A nanobody against a basic surface of an AlpA family regulator

A surface crowded with lysine and arginine poses an awkward problem. Its charges attract carboxylates, but salt bridges must compete with water, and the long side chains also offer flanks for nonpolar contact. Such a surface, spanning helix, strand and loop, formed the site on an AlpA family phage regulatory protein from Methylotenera sp.

Target sequence: MMEKNRLMTLKEVLLETRMGKTKLYRLVKEGRFPPQRRSGDGSTLWVRSEIDYWIDCLISGTGYEYRKAA

Starting nanobody: QVQLVETGGGLVQAGGSLRLSCAASGSTSSIAFMGWFRQAPGKEREFVATIRWSDGDTYYADSVKGRFTISRDNGKNMVYLQMHSLKPEDTAIYYCAAEDYGGGDSDDDYVYWGQGTQVTVSS

Predicted complex (target, then binder):
Amino acid sequence: MMEKNRLMTLKEVLLETRMGKTKLYRLVKEGRFPPQRRSGDGSTLWVRSEIDYWIDCLISGTGYEYRKAA
Amino acid sequence: QVQLVETGGGLVQAGGSLRLSCAASGSTSSIAFMGWFRQAPGKEREFVATIRWSDGDTYYADSVKGRFTISRDNGKNMVYLQMHSLKPEDTAIYYCAAEDYGGGDSDDDYVYWGQGTQVTVSS
Repeated sequence: MMEKNRLMTLKEVLLETRMGKTKLYRLVKEGRFPPQRRSGDGSTLWVRSEIDYWIDCLISGTGYEYRKAA
Repeated sequence: QVQLVETGGGLVQAGGSLRLSCAASGSTSSIAFMGWFRQAPGKEREFVATIRWSDGDTYYADSVKGRFTISRDNGKNMVYLQMHSLKPEDTAIYYCAAEDYGGGDSDDDYVYWGQGTQVTVSS
């Protein structure tokens, strides 16, 4: 049983989604990919559960739109 | 091609308040974050606060949470840093920063910096 980090770096996101950086940021700008977050030390990161949901939408053929959590 | 102009720095007593402003001009359509960093003498530049431009979410360094508030004026490409409960350790040059994440054909992240504004907090 392997525990995965709940927070992901850009490199990890690109690897797991098989995207290039340019496409990833274009999708973020269009609201079609989970946007990056900033940690207290200023580092840029993504939330794994949000990335996993995006992947699930891709696999199921369901459209994706980012919605800010209530 | 982003130009940043900071205003609002100065001298203030400990416990006091100060508001910094930053105006952005130029090609701002690909900016992902806009916010503030600071650098005290002999120390590395450190993150203070930023706004994610796509939805306005805000992020803060642990050292300033609860004392500083970042905000923006959507119509004017303006970012503000309201500082309360200032401490001598907040003394630094404060830099406005706009982070451009790979506009166009480049994989390079690029950060535009203002010239900086001095904040001095006296005891």

All structures and binding effects here came from computer models, and none was measured. Residues are numbered sequentially along each chain, without an antibody numbering scheme. Each candidate was built on and compared with the template, the best design up to that point, beginning with the starting nanobody.

The first candidate carried R52→S and Y59→N in CDR2. Binder R52 had rested on target P35 and hydrogen-bonded to the backbone of Q36, despite the like charge of R37 nearby, while binder Y59 lay against target R37 and R38. The pair was predicted to diminish binding. No reliable pose emerged, perhaps because both shorter side chains fell short of the target's strand.

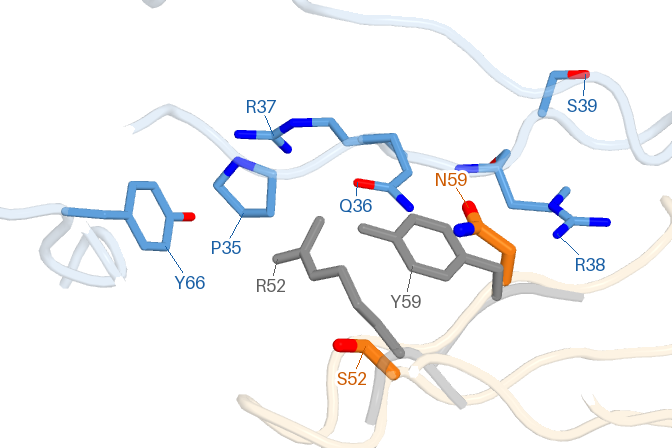
R52→S and Y59→N on the template's pose near target P35 to R38, with old side chains gray, new ones orange and target residues blue. The close-ups each come from a single predicted structure, whose polar contacts are dashed; the text goes by what most predictions agree on, which may be fewer bonds.

Next came G56→R and Y59→S in CDR2, replacing a glycine that grazed target K68 and the ring against target R37 and R38. This was a poorer predicted binder, with no dependable placement. Serine offered little surface to the arginines, and the added positive charge may have repelled the lysine.

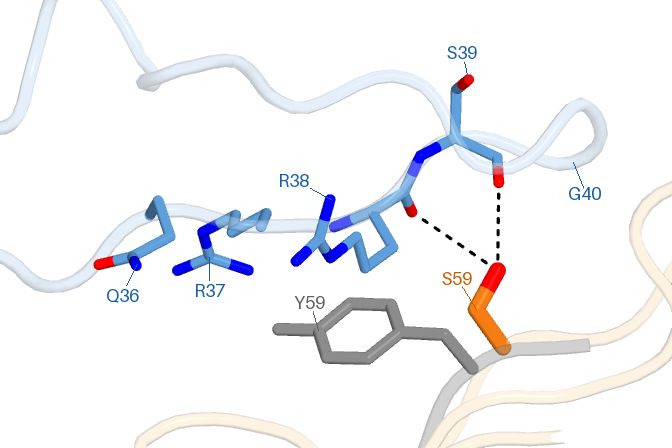
Y59→S beside target R37 and R38.

In CDR3, Y101→K and D107→Q changed a ring that met target Y25 and a carboxylate hydrogen-bonded to target T22. The mutations were predicted to be deleterious, and left the geometry unresolved. Together they made the loop more positive, plausibly a poor match for the target's lysine-rich helix.

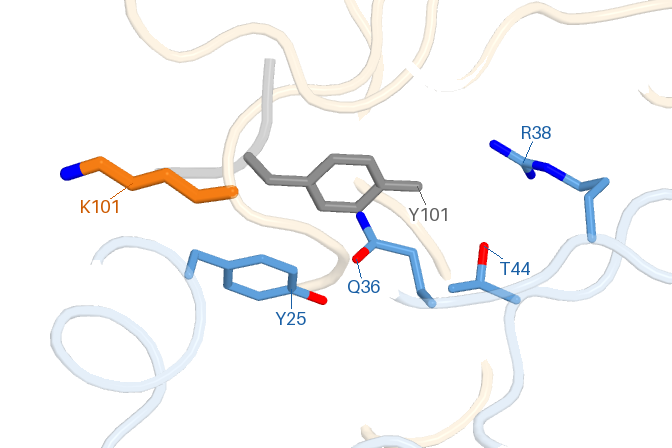
Y101→K near target Y25.

D55→W was paired with Y59→Q. Binder D55 had touched target K68 and shared a backbone hydrogen bond with it, while Y59 covered target R37 and R38. The candidate was predicted to bind worse. Its contacts were uncertain, but it had given up both an acid near a lysine and a flat face against arginines.

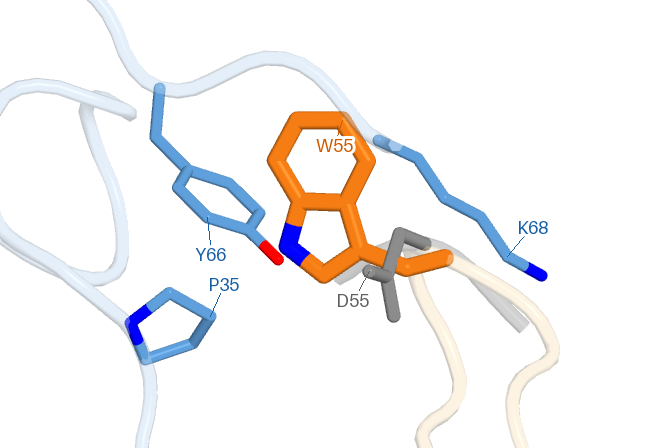
D55→W near target Y66 and K68.

F33→H in CDR1 and Y101→F in CDR3 altered the rings that met target Q36 and R38, and target Y25, respectively. These modest changes were predicted to be harmful, and the model could not place the binder with confidence. Histidine may have been too polar for its spot, though the contacts offered no clear explanation.

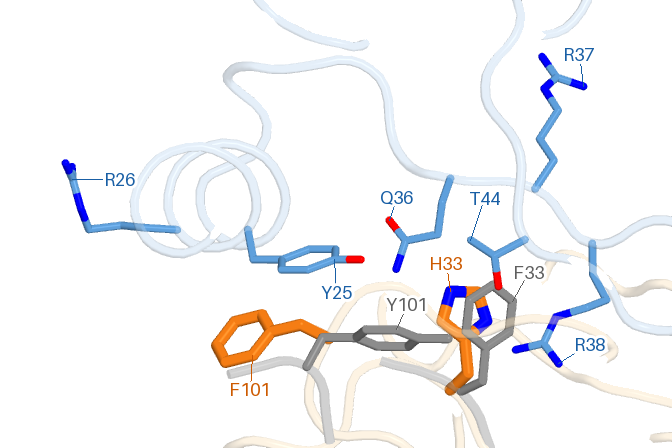
Y101→F and F33→H on the template's pose, with target Y25, Q36 and R38.

Another candidate combined Y59→G with E99→G in CDR3. Both original residues had engaged target R38, the tyrosine by packing and the glutamate through a salt bridge. Predicted binding diminished, and no convincing complex formed. Two glycines probably left that arginine short of both cover and countercharge.

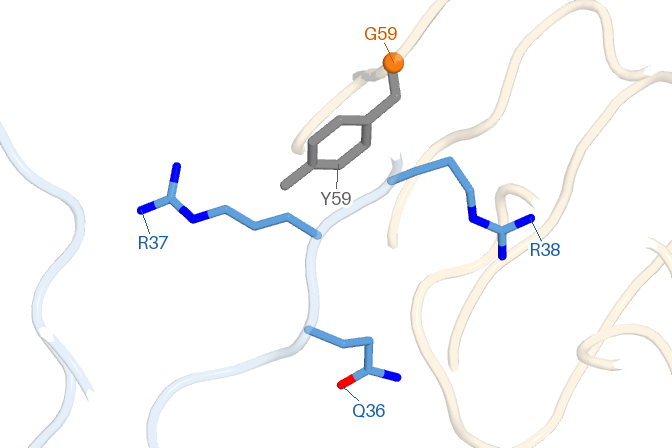
Y59→G on the template's pose, opposite target R37 and R38.

D55→N and E99→I replaced the acids beside target K68 and R38. The result was a poorer predicted binder of uncertain orientation. Asparagine could in principle have kept a backbone hydrogen bond, but isoleucine could not form a salt bridge, and the loss of negative charge was a likely cost.

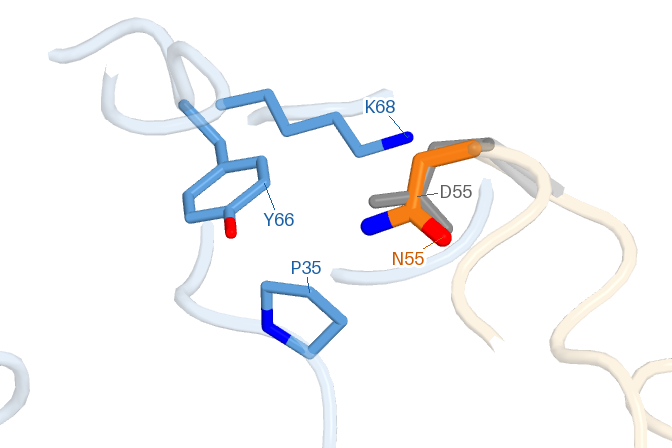
D55→N on the template's pose, near target Y66 and K68.

With F33→I and D57→Y, the mutations fell on the ring against target Q36 and R38 and on a CDR2 aspartate that formed a salt bridge with target K68. They were predicted to be deleterious. No trustworthy pose showed why, although the missing ion pair or a poor fit of the branched isoleucine could have contributed.

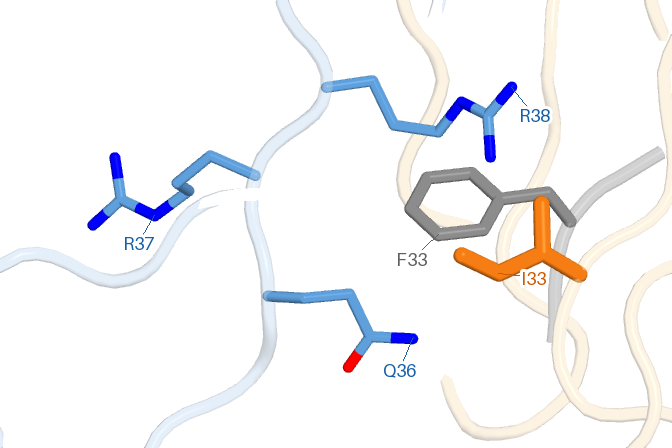
F33→I facing target Q36 and R38.

T50→Y and R52→D changed a small CDR2 residue touching target R38 and the arginine that reached target P35 and Q36. This design was predicted to bind worse, and its pose was unsettled. An acid near target R37 might have seemed attractive, but aspartate probably could not replace arginine's long reach and donated hydrogen bond. Tyrosine may also have crowded R38.

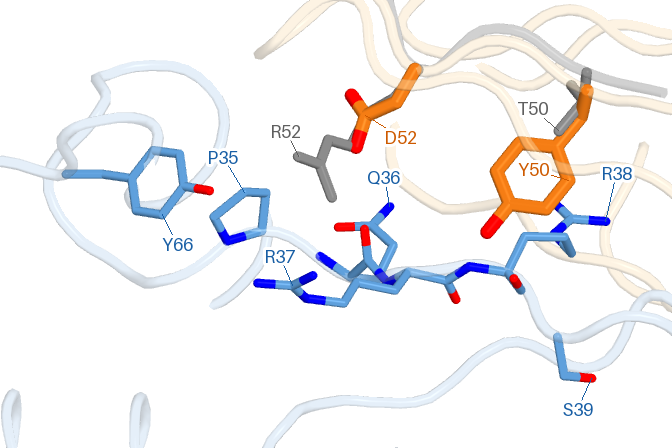
R52→D and T50→Y on the template's pose, along target P35 to R38.

Y59→Q returned alongside E99→D, affecting the ring on target R37 and R38 and the salt bridge to R38. The combination was predicted to be harmful, again without a firm placement. Keeping the charge was not enough here, whether because aspartate was too short or because the ring was gone.

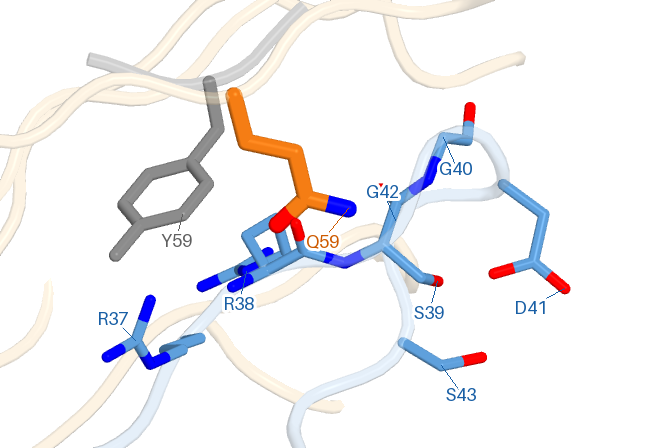
Y59→Q on the template's pose, beside target R37 and R38.

D55→N and D109→N converted two acids into amides, one touching target K68 and the other, in CDR3, forming a salt bridge with target K21. They were predicted to diminish binding. The interface could not be modelled reliably. Since shape hardly changed, weaker electrostatic attraction was a reasonable guess, though it could not be assigned to either position.

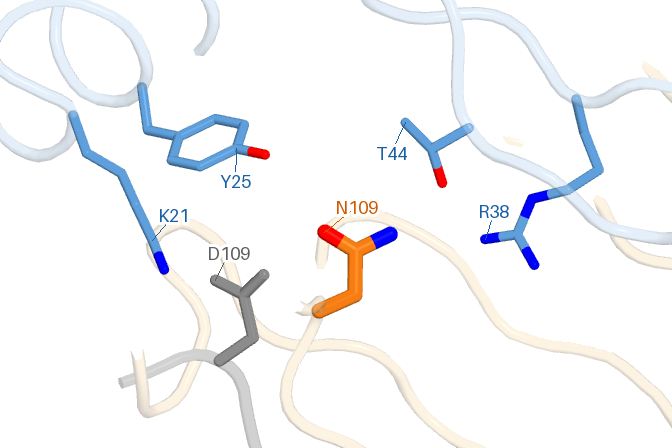
D109→N on the template's pose, near target K21 and Y25.

S29→N in CDR1 accompanied Y59→N. The binder's serine had shared a backbone hydrogen bond with target K29, and the tyrosine had lain on target R37 and R38. The candidate was a poorer predicted binder with no well-defined pose. A backbone bond need not depend on the side chain, so suspicion fell more on the lost ring.

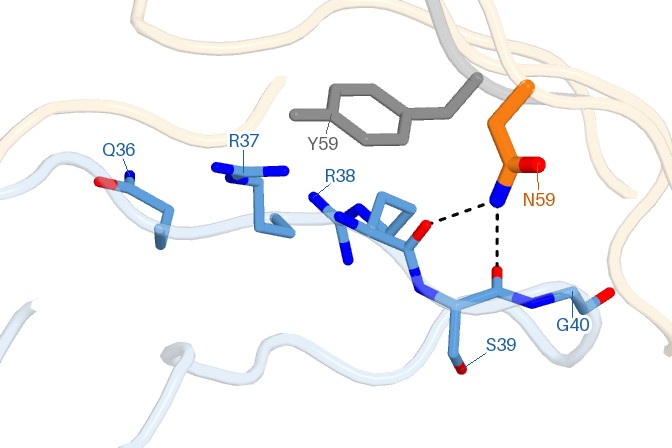
Y59→N next to target R37 and R38.

Y59→F and D109→Q removed the hydroxyl from the ring against target R37 and R38 and replaced the acid paired with target K21. These mutations were predicted to be beneficial, and the candidate became the template. Binder F59 still lay on both arginines, Q109 now met target Y25, and binder R52 gained a hydrogen bond to target Y66. The aromatic face thus seemed to matter more than the hydroxyl, and the salt bridge to K21 was dispensable in this setting. Neither mutation was tested alone, so the credit remained shared.

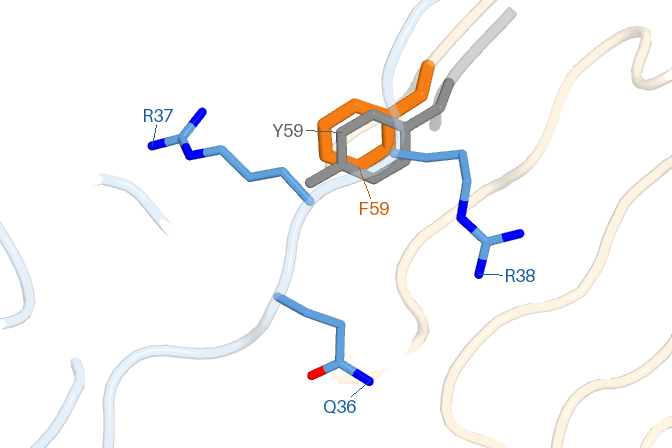
Y59→F against target R37 and R38.

On this template, F59→E and D108→W replaced the ring on target R37 and R38 and a CDR3 aspartate at the fringe of target K21. Predicted binding was far worse, and no credible pose was found. Opposite charge apparently did not substitute for an aromatic face, although the bulky tryptophan could also have disturbed CDR3.

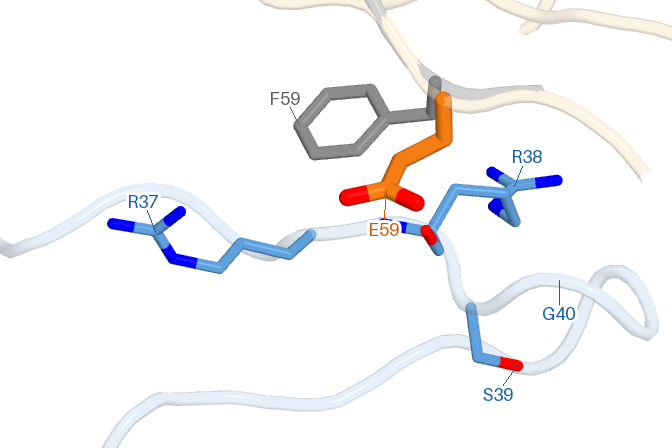
F59→E on the template's pose, opposite target R37 and R38.

D55→E and G56→N enlarged neighbouring CDR2 residues, the first in contact with target K68 and the second only brushing it. They were predicted to be strongly deleterious, leaving the binding mode unclear. Charge was conserved, which suggested a problem of shape: this turn may have needed a short acid, glycine's backbone freedom, or both.

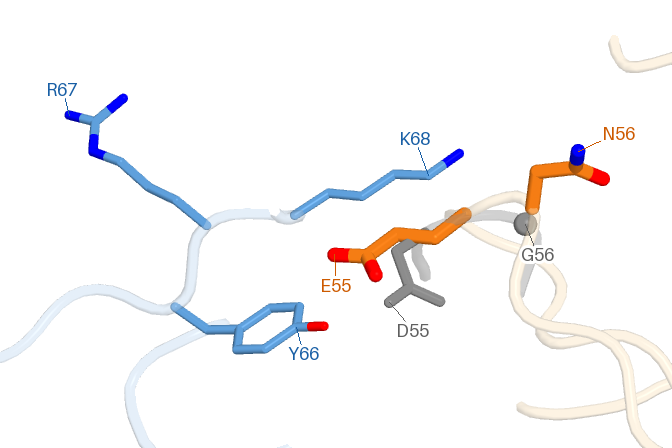
D55→E and G56→N on the template's pose, near target Y66 and K68.

F33→M and Y101→P followed. In the current template, binder F33 touched target Q36, and Y101 lay against target V28 and K29. The pair was predicted to boost binding and was carried forward in a new template. M33 kept the contact with Q36, while P101 rested on target Y25 and made a backbone hydrogen bond with target K21. Binder A32, R52 and S54 gained packing against target Y25, Q36 and V28, respectively. Framework F47 lost touch with target D41, and R52 lost its bond to target Y66. A flexible methionine and a compact, loop-stiffening proline may together have let the binder settle closer to the helix.

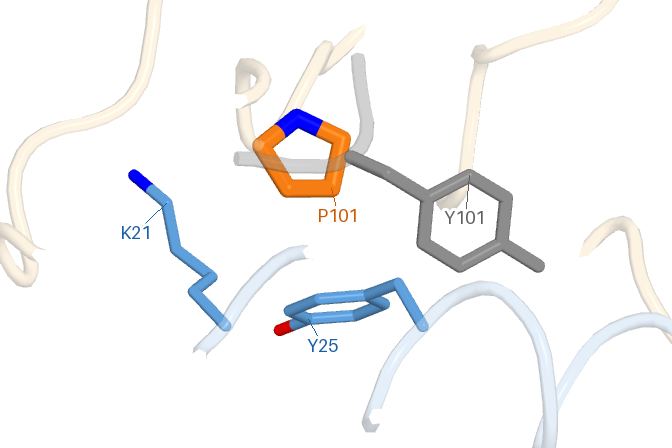
Y101→P by target K21 and Y25, with the previous binder overlaid on the candidate's pose.

T50→V and R52→T were then made in CDR2, where the threonine touched target R38 and the arginine lay on target P35 and Q36, bonding to the latter's backbone. This was a much poorer predicted binder, with contacts too uncertain to read. Valine nearly matched threonine in shape, so shortening R52 was the likelier cause, consistent with the serine and aspartate variants, though the lost hydroxyl could also have mattered.

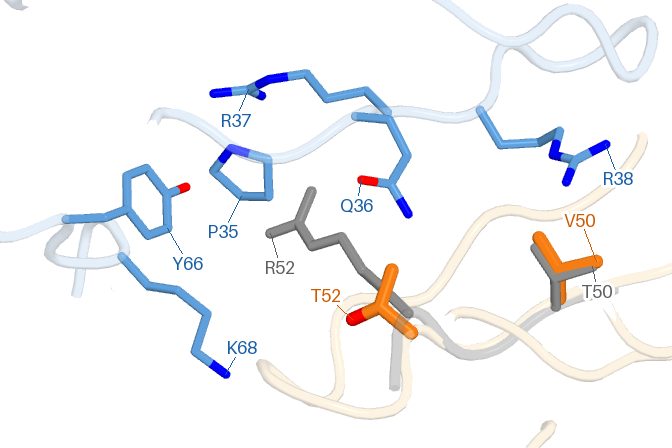
R52→T and T50→V on the template's pose, along target P35 to R38.

T50→E and F59→Q replaced two residues that packed against target R38, the ring also covering R37. The mutations were predicted to be very harmful, and yielded no secure pose. Glutamate may have been too large for position 50, and glutamine, as before, probably made a poor substitute for the ring.

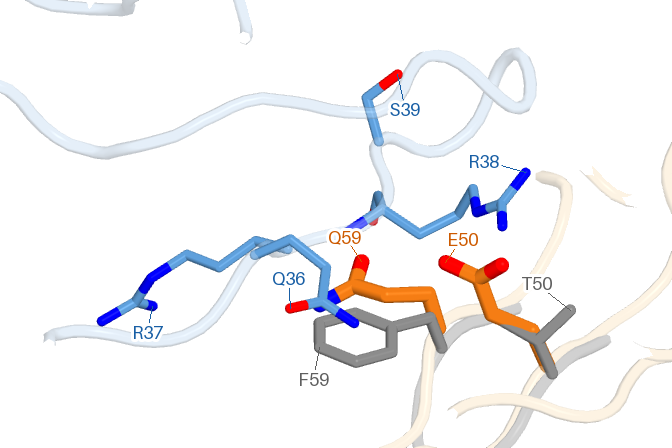
F59→Q and T50→E on the template's pose, facing target R37 and R38.

The best design overall carried F33→M, Y59→F, Y101→P and D109→Q. It was predicted to bind far better than the starting nanobody, with moderate confidence in the modelled interface.

Final nanobody: QVQLVETGGGLVQAGGSLRLSCAASGSTSSIAMMGWFRQAPGKEREFVATIRWSDGDTFYADSVKGRFTISRDNGKNMVYLQMHSLKPEDTAIYYCAAEDPGGGDSDDQYVYWGQGTQVTVSS

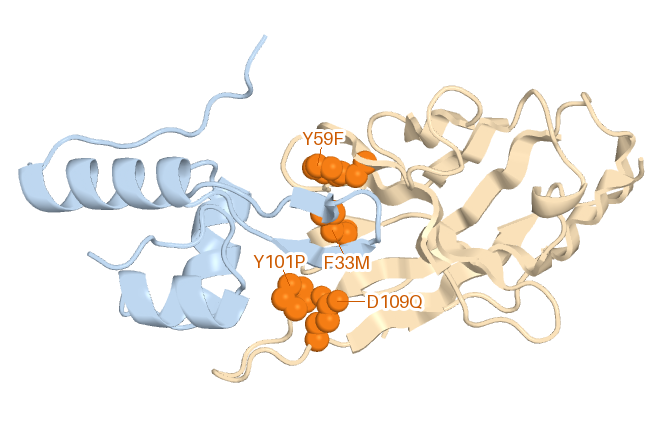
The final complex, with the target pale blue, the binder pale orange and the mutated side chains as orange spheres.

The predictions favored a binder built around target Q36 to R38, with an aromatic ring at binder position 59, a small threonine at 50, glutamate at 99 to pair with R38, and a long arginine at 52 to reach the Q36 backbone. At target K68, they favored keeping binder D55, G56 and D57. Toward target Q36 and the helix bearing K21 and Y25, they favored methionine at binder position 33 together with proline at 101, and accepted glutamine at 109 alongside F59. Because every mutation came with a partner, these preferences were inferences. The changes to avoid, by these predictions, were a nonaromatic residue at 59, a shorter side chain at 52, added positive charge, and acids placed near the arginines at the expense of packing.